Fitting a nanobody to a SnoaL-like protein

A histidine on one strand of a SnoaL-like domain-containing protein from Sphingomonadales marks the spot where a nanobody's framework and its third binding loop, CDR3, meet the target together. Here that nanobody is mutated in steps, each applied to the best design so far, called the template. Every structure and outcome is computed, so the verdicts reflect predictions rather than measured affinities.

Target sequence: MFTGPLEDRLAIHELNGTYADGVVRADAETWASVWAEDADWDLMGHQTHGRDAIVAFWKGAMGGLQAVSFHCVPCMIEVTGNTAKSRVQTQEILKPRDGKARHVGGLYEDELRKVDGRWLFTSRTFKIIAEFGVEG

Starting nanobody: QLQLVESGGGLVQPGGSLRLSCEASGFTVSSANMYWYRQAPGKQRELVAFITTDGEIVYADSVKGRFTISRDNAKNTVYLQMNSLRPEDTAIYYCAKLGPDGTLLDVYWGKGTPVTVSS

This is the structural model for those sequences.
Amino acid sequence: MFTGPLEDRLAIHELNGTYADGVVRADAETWASVWAEDADWDLMGHQTHGRDAIVAFWKGAMGGLQAVSFHCVPCMIEVTGNTAKSRVQTQEILKPRDGKARHVGGLYEDELRKVDGRWLFTSRTFKIIAEFGVEG
Amino acid sequence: QLQLVESGGGLVQPGGSLRLSCEASGFTVSSANMYWYRQAPGKQRELVAFITTDGEIVYADSVKGRFTISRDNAKNTVYLQMNSLRPEDTAIYYCAKLGPDGTLLDVYWGKGTPVTVSS
């Protein structure tokens, strides 16, 4: 379900696009730009607090990857004034520098805040729904 | 076989110090990004500090200036020096590395070492 003003919902769709663009291009500035300064990032039950720590953790992990293809689709956006919640399905192909490529289907559950006219993620919680290894 | 074994936890008074050790086997600590996490009762496991293969170090804001991460390649060990300990530092502390394929989505955990900061 998608509720709230169209302009806010579109901006949140585009924020997810910016996230994906930062991942695929390994561009830390682009990727950092989607996060609130005080954000929380929870990956499979382990949490990183604060934009600077989130970006540093992500940069370290991205160094282990040769390539990433990342797609996401918001499946729910609920806007309430200057806050929002969303649920975003993801599909990623991850090619490590040392290892086999892997295909991961995941889900983000998000909280967002509009700050100075811009929507930012204040919380993203990621869980894997399904995955395969790719042989050969 | 890849293993991470933490030690050095215990009971300490506020303002005290502890040094945690994480001995690794099955891989070389200098070839991996190494992490310390902690989990307080009823809370999510949260990042405390990490050190990269290039030697870049990052601390959580809550511990910056009080905790120091380091590694000793000859002993294949990562340390967490914890100074000026506070009751809110009470947690089980876990050493971690990313999984064999280097992705964010798998993390190898040690069994943890408990730290209690209390009068």

Numbering runs sequentially along each chain, with no antibody scheme. The histidine is target H46, and binder Y37, V107 and W109 gather around it. Next to it, framework residues R45 and L47 form backbone hydrogen bonds with target Q47, while binder Q44 bonds to target D42. Binder Y35, F50 and V58 cover a target helix, and CDR3 reaches across to further strands.

Q: What does F50->I/G102->K do to the starting design?

A: It is predicted to impair binding. I50 still meets target A56 and F57, and K102 rests on target G64, where glycine only grazed target A61. However, the framework loses its hydrogen bonds to target D42 and Q47, and binder D61 approaches the like-charged target D52. Those changes may explain the cost, though either mutation could be responsible.

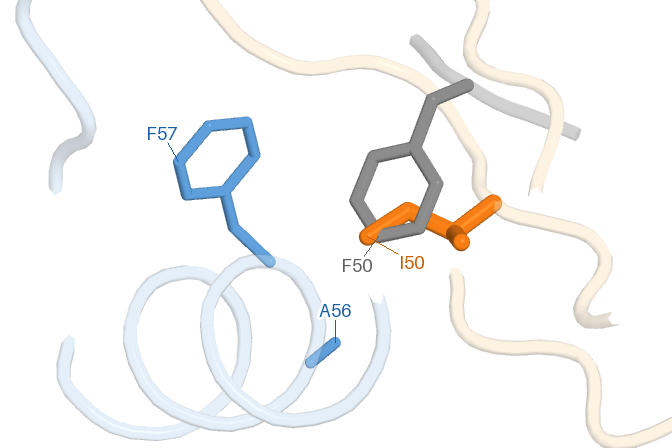
F50->I beside target A56 and F57, with the old side chain in gray, the new one in orange and target residues in blue. Here and below, any dashes link polar atoms that lie close in one sampled model; the text counts only contacts that most of the models share.

Q: How does N33->L/L98->H fare?

A: It comes out behind in the prediction. N33 hydrogen-bonds to the backbone of target G60, which a leucine side chain cannot do, and L33 finds no lasting contact. H98 keeps target A61 and adds F57, apparently without making up the difference.

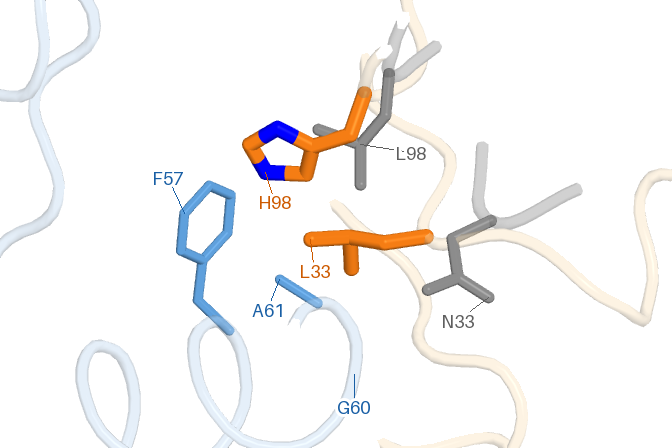
N33->L/L98->H with target F57, G60 and A61.

Q: What about P100->L/D101->Y in CDR3?

A: The pair is expected to reduce affinity sharply. In the template, P100 brushes target D98 and D101 lies against target P96. The variant cannot be placed reliably, so its contacts offer no explanation, although removing a proline might loosen the loop.

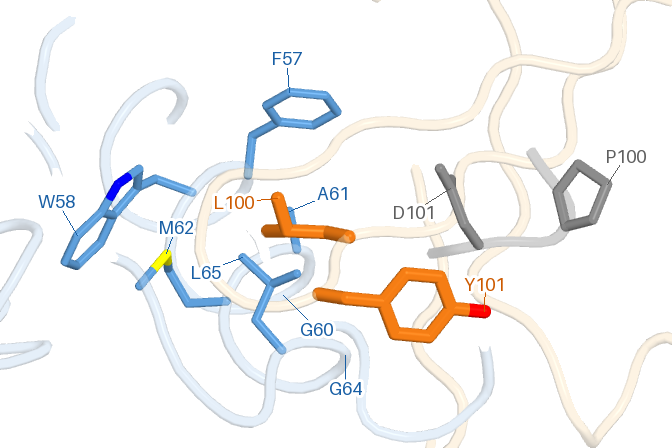
P100->L/D101->Y laid onto the template's pose, near target F57, W58, A61 and L65.

Q: What follows from D101->E/L105->M?

A: Binding is predicted to be impaired. D101 touches target P96, while L105 nestles among the hydrophobic target residues V104, F126 and I128. Both replacements keep the general chemistry but are longer and more flexible. With no dependable pose, a poorer fit is only a guess.

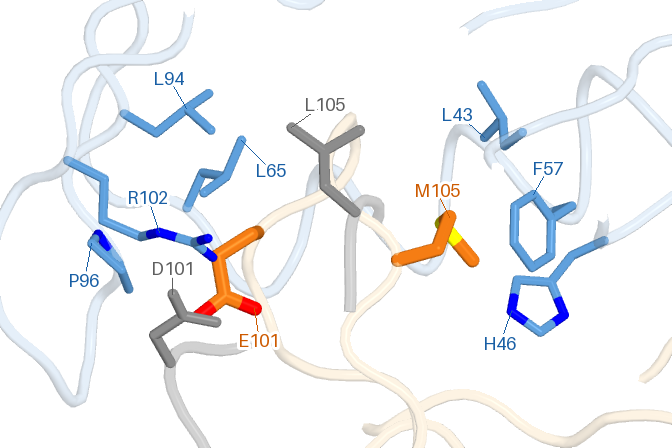
D101->E/L105->M with target L43, L94, P96 and R102.

Q: What happens with L104->E alone?

A: It is expected to reduce affinity. L104 sits against target W41, L43, F57 and A61. The variant's placement is uncertain, but a negative charge plausibly suits this greasy pocket poorly, especially with target E92 close by.

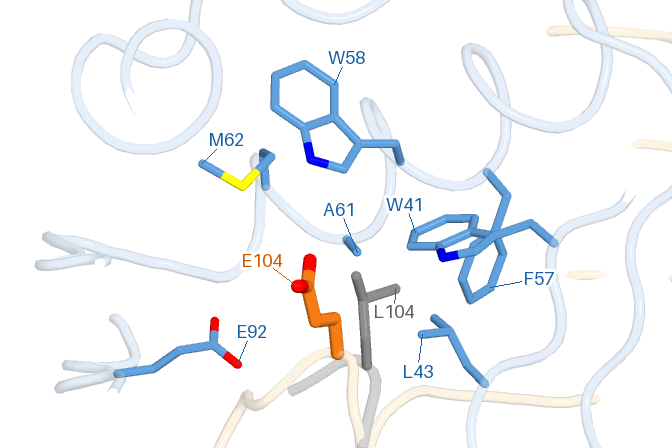
L104->E among target W41, L43, F57, A61 and E92.

Q: And what happens with L104->K/V107->M?

A: This step comes out far ahead in the prediction and becomes the template. K104 keeps leucine's contacts with target W41 and L43 and adds a salt bridge to target E92. Lysine's long carbon chain can line a pocket while its charged tip reaches an acid. M107 leans on target H46, as valine did. The salt bridge is a tempting explanation, but neither mutation is tested alone.

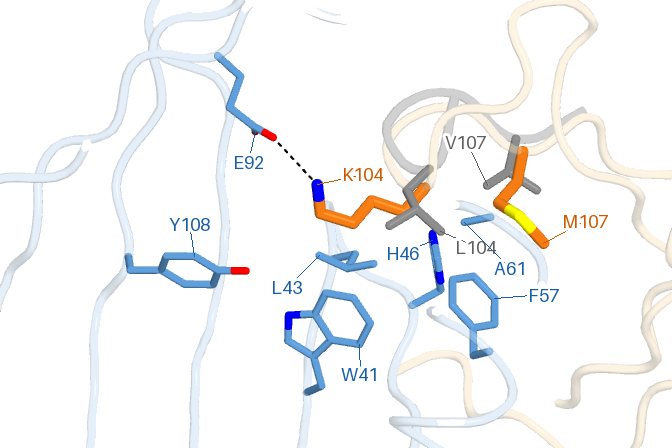
L104->K/V107->M with target W41, L43, H46 and E92.

Q: How does E56->Y in CDR2 compare?

A: It is predicted to impair binding severely. E56 has no consistent partner, whereas Y56 reaches target D52, A53 and A56. The nanobody shifts, losing the contact of its Y37 with target H46 and the hydrogen bonds from its Q44 and R45. New packing on the helix seems to come at the framework's expense.

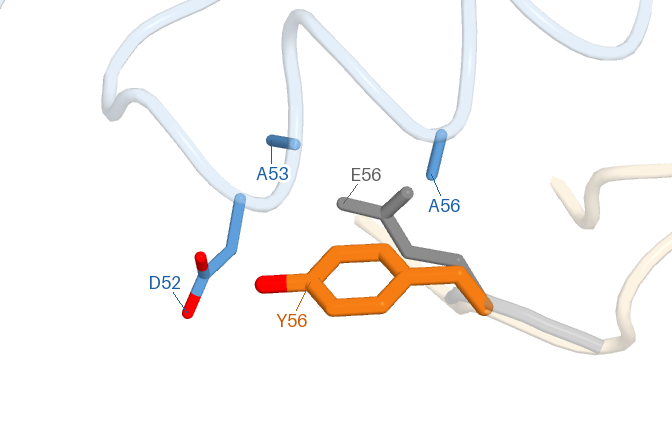
E56->Y by target D52, A53 and A56, with the template laid onto the new pose.

Q: What is the effect of Y35->L in CDR1?

A: The variant comes out behind in the prediction. Leucine still touches target F57, perhaps less snugly than an aromatic ring. Elsewhere, binder L47 leaves target T48, and binder L105 trades target V104 for L43.

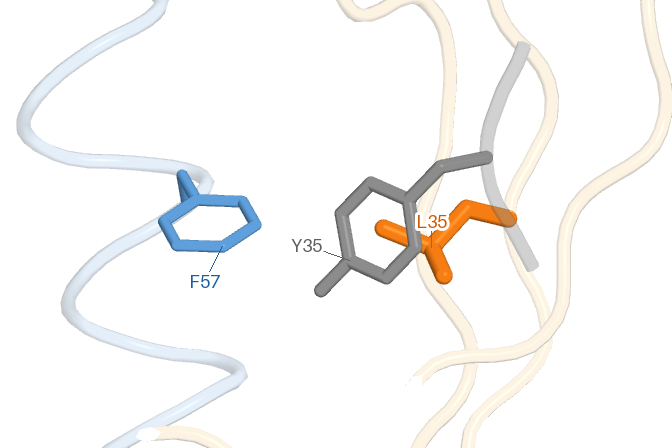
Y35->L next to target F57.

Q: Where does Y35->F/L105->I land?

A: Far behind the template in the prediction. F35 stays on target F57, but I105 meets only target L43, giving up leucine's contacts with target L94, V104, F126 and I128. Framework contacts with target D42, H46 and Q47 also drop away, despite a new salt bridge from binder E56 to target K59. Isoleucine's branching near the backbone may fit badly, though the missing tyrosine hydroxyl could matter too.

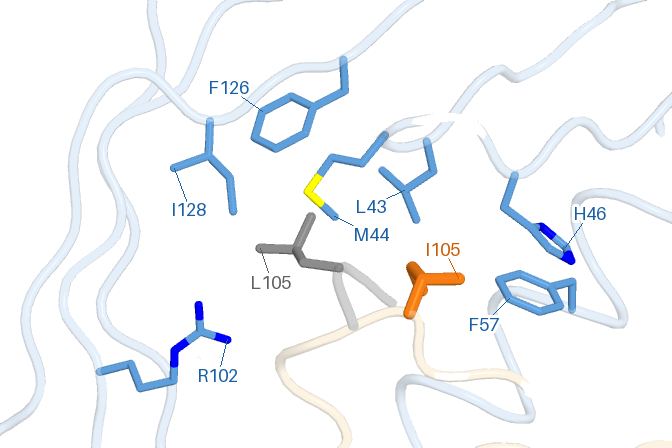
L105->I with target L43, F126 and I128.

Q: What does T103->K do?

A: It is expected to reduce affinity greatly. T103 touches target L94 and hydrogen-bonds to target R102. No trustworthy pose emerges for the variant, but a long, positive side chain would probably be unwelcome beside that arginine.

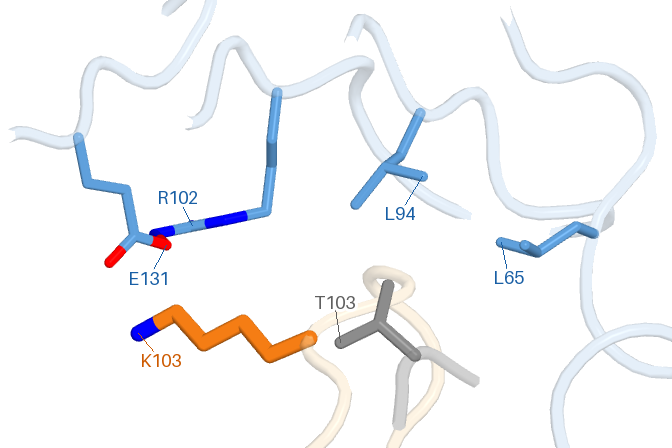
T103->K near target L65, L94, R102 and E131.

Q: How about F50->Y/T103->Q?

A: This pair is predicted to impair binding heavily. It adds a hydroxyl to the ring covering target A56 and F57, and lengthens the residue bonded to target R102. The modelled placement is too uncertain to show why, though both substitutions at binder position 103 fit a preference for something compact.

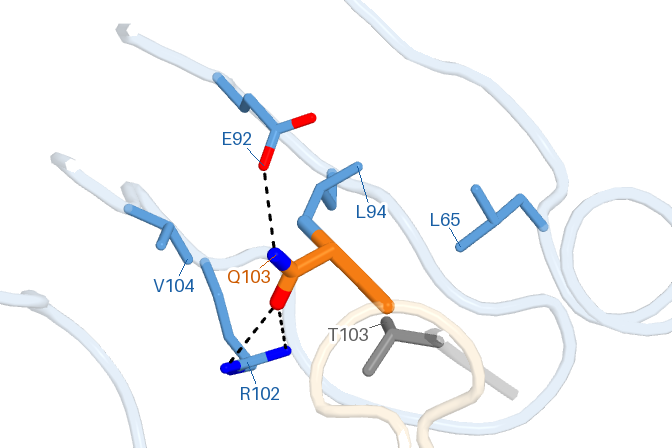
T103->Q near target E92, L94, R102 and V104.

Q: What comes of L105->M/D106->E?

A: It falls far behind in the prediction, and the pose moves. M105 leaves leucine's hydrophobic patch for target L43, M44, H46 and F57, while E106 loses aspartate's salt bridge to target R102. Binder K104 ends up near that same positive arginine, and the framework's bonds to target D42 and Q47 disappear. Even conservative mutations can rearrange a modelled interface.

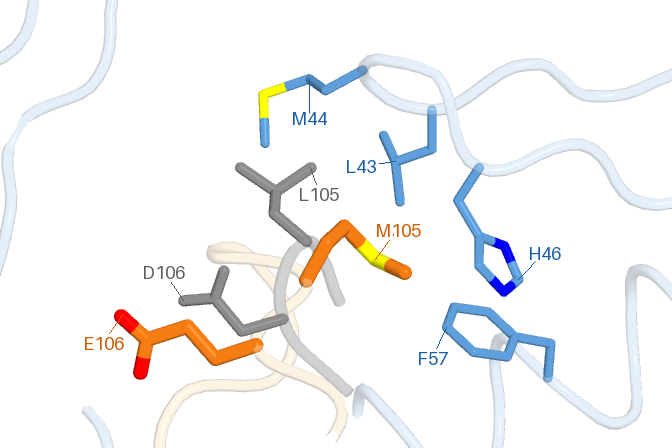
L105->M/D106->E by target L43, M44, H46 and F57, with the template laid onto the new pose.

Q: How does V58->M/G102->N turn out?

A: It is expected to reduce affinity by a wide margin. V58 fits against target A53 and A56, and G102 skims target A61 and G64. Larger residues may crowd either spot, but there is no reliable pose to check this against.

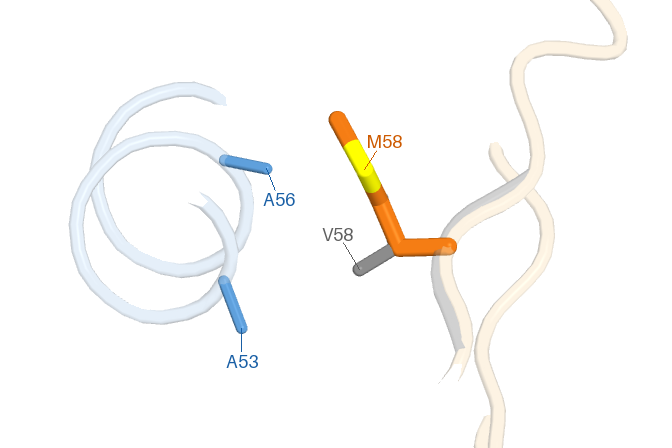
V58->M laid onto the template's pose, beside target A53 and A56.

Q: What is the result of L98->V/D101->Y?

A: Binding is predicted to be strongly impaired. In the template, L98 contacts target A61, and D101 both touches target P96 and pairs with target R102. Valine has less reach and tyrosine lacks the charge, so either could contribute. The variant's own contacts remain unresolved.

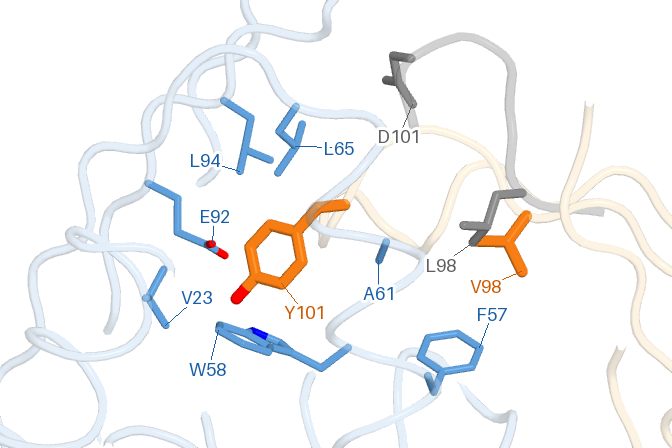
L98->V/D101->Y laid onto the template's pose, with target F57, A61, L65 and L94.

Q: What about L105->Y alone?

A: It is predicted to improve binding and becomes the template. Y105 keeps leucine's contacts with target F126 and I128 and adds a hydrogen bond to target E92. A ring tipped with a hydroxyl seems well matched to a hydrophobic surface with an acid beside it. Binder K104 also gains contact with target F57 and a backbone hydrogen bond to target H46.

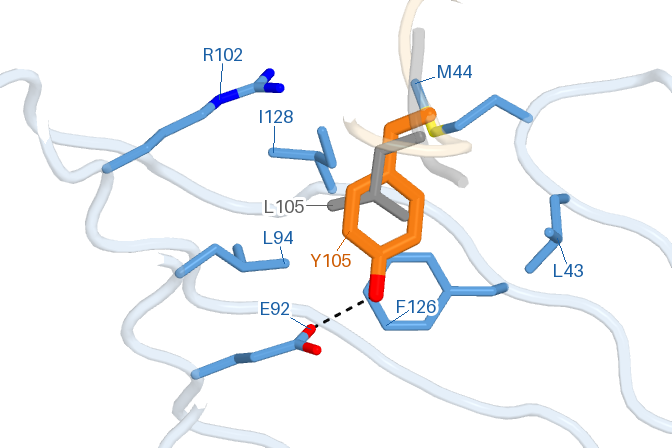
L105->Y with target E92, L94, F126 and I128.

Q: How does A32->N/K104->P fare?

A: It is expected to enhance affinity, and both mutations are kept. Binder position 32 has no stable target contact before or after. P104 gives up target W41 and the E92 salt bridge, but retains target L43, F57 and A61 and the backbone bond to H46. Proline may stiffen the loop, and with binder Y105 serving target E92, lysine's charge may be dispensable. An indirect contribution from N32 cannot be excluded.

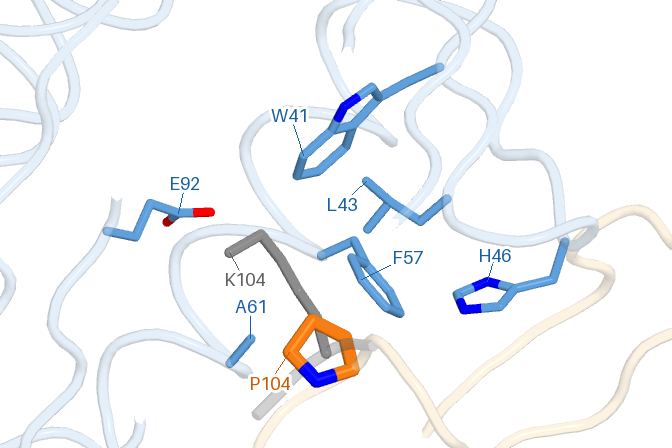
K104->P among target W41, L43, H46, F57, A61 and E92.

That variant is the best design overall. It carries A32->N/L104->P/L105->Y/V107->M relative to the start and comes out far ahead of it in the prediction, with a confidently modelled interface.

Final nanobody: QLQLVESGGGLVQPGGSLRLSCEASGFTVSSNNMYWYRQAPGKQRELVAFITTDGEIVYADSVKGRFTISRDNAKNTVYLQMNSLRPEDTAIYYCAKLGPDGTPYDMYWGKGTPVTVSS

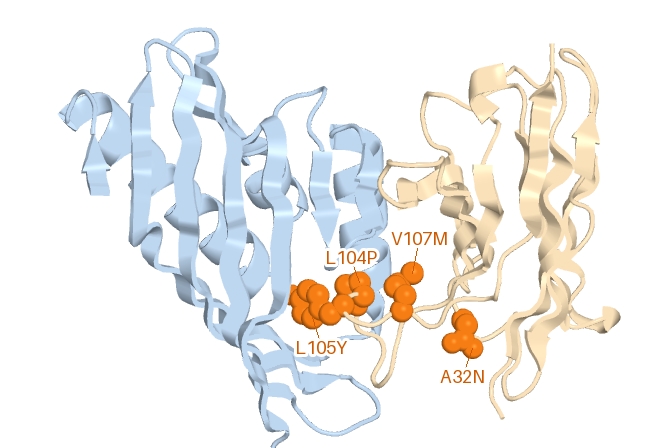
The final complex, with the target in pale blue, the binder in pale orange and side chains that differ from the start as orange spheres.

For this target, the predictions favor a CDR3 that covers hydrophobic surface while offering target E92 a partner. That means tyrosine at binder position 105, beside a residue at 104 that supplies nonpolar packing, such as proline. They also favor keeping the short, polar T103 and acidic D106 facing target R102.

Along the target helix, the favored binder keeps aromatic Y35 and F50, compact V58 and the hydrogen bond from N33. Its framework matters as well: Y37 and W109 join CDR3's M107 around target H46, while Q44, R45 and L47 hold the target strand. The predictions argue against an acid at binder position 104, a long positive side chain at 103, and added bulk at 56 that gains local contacts while pulling the framework away.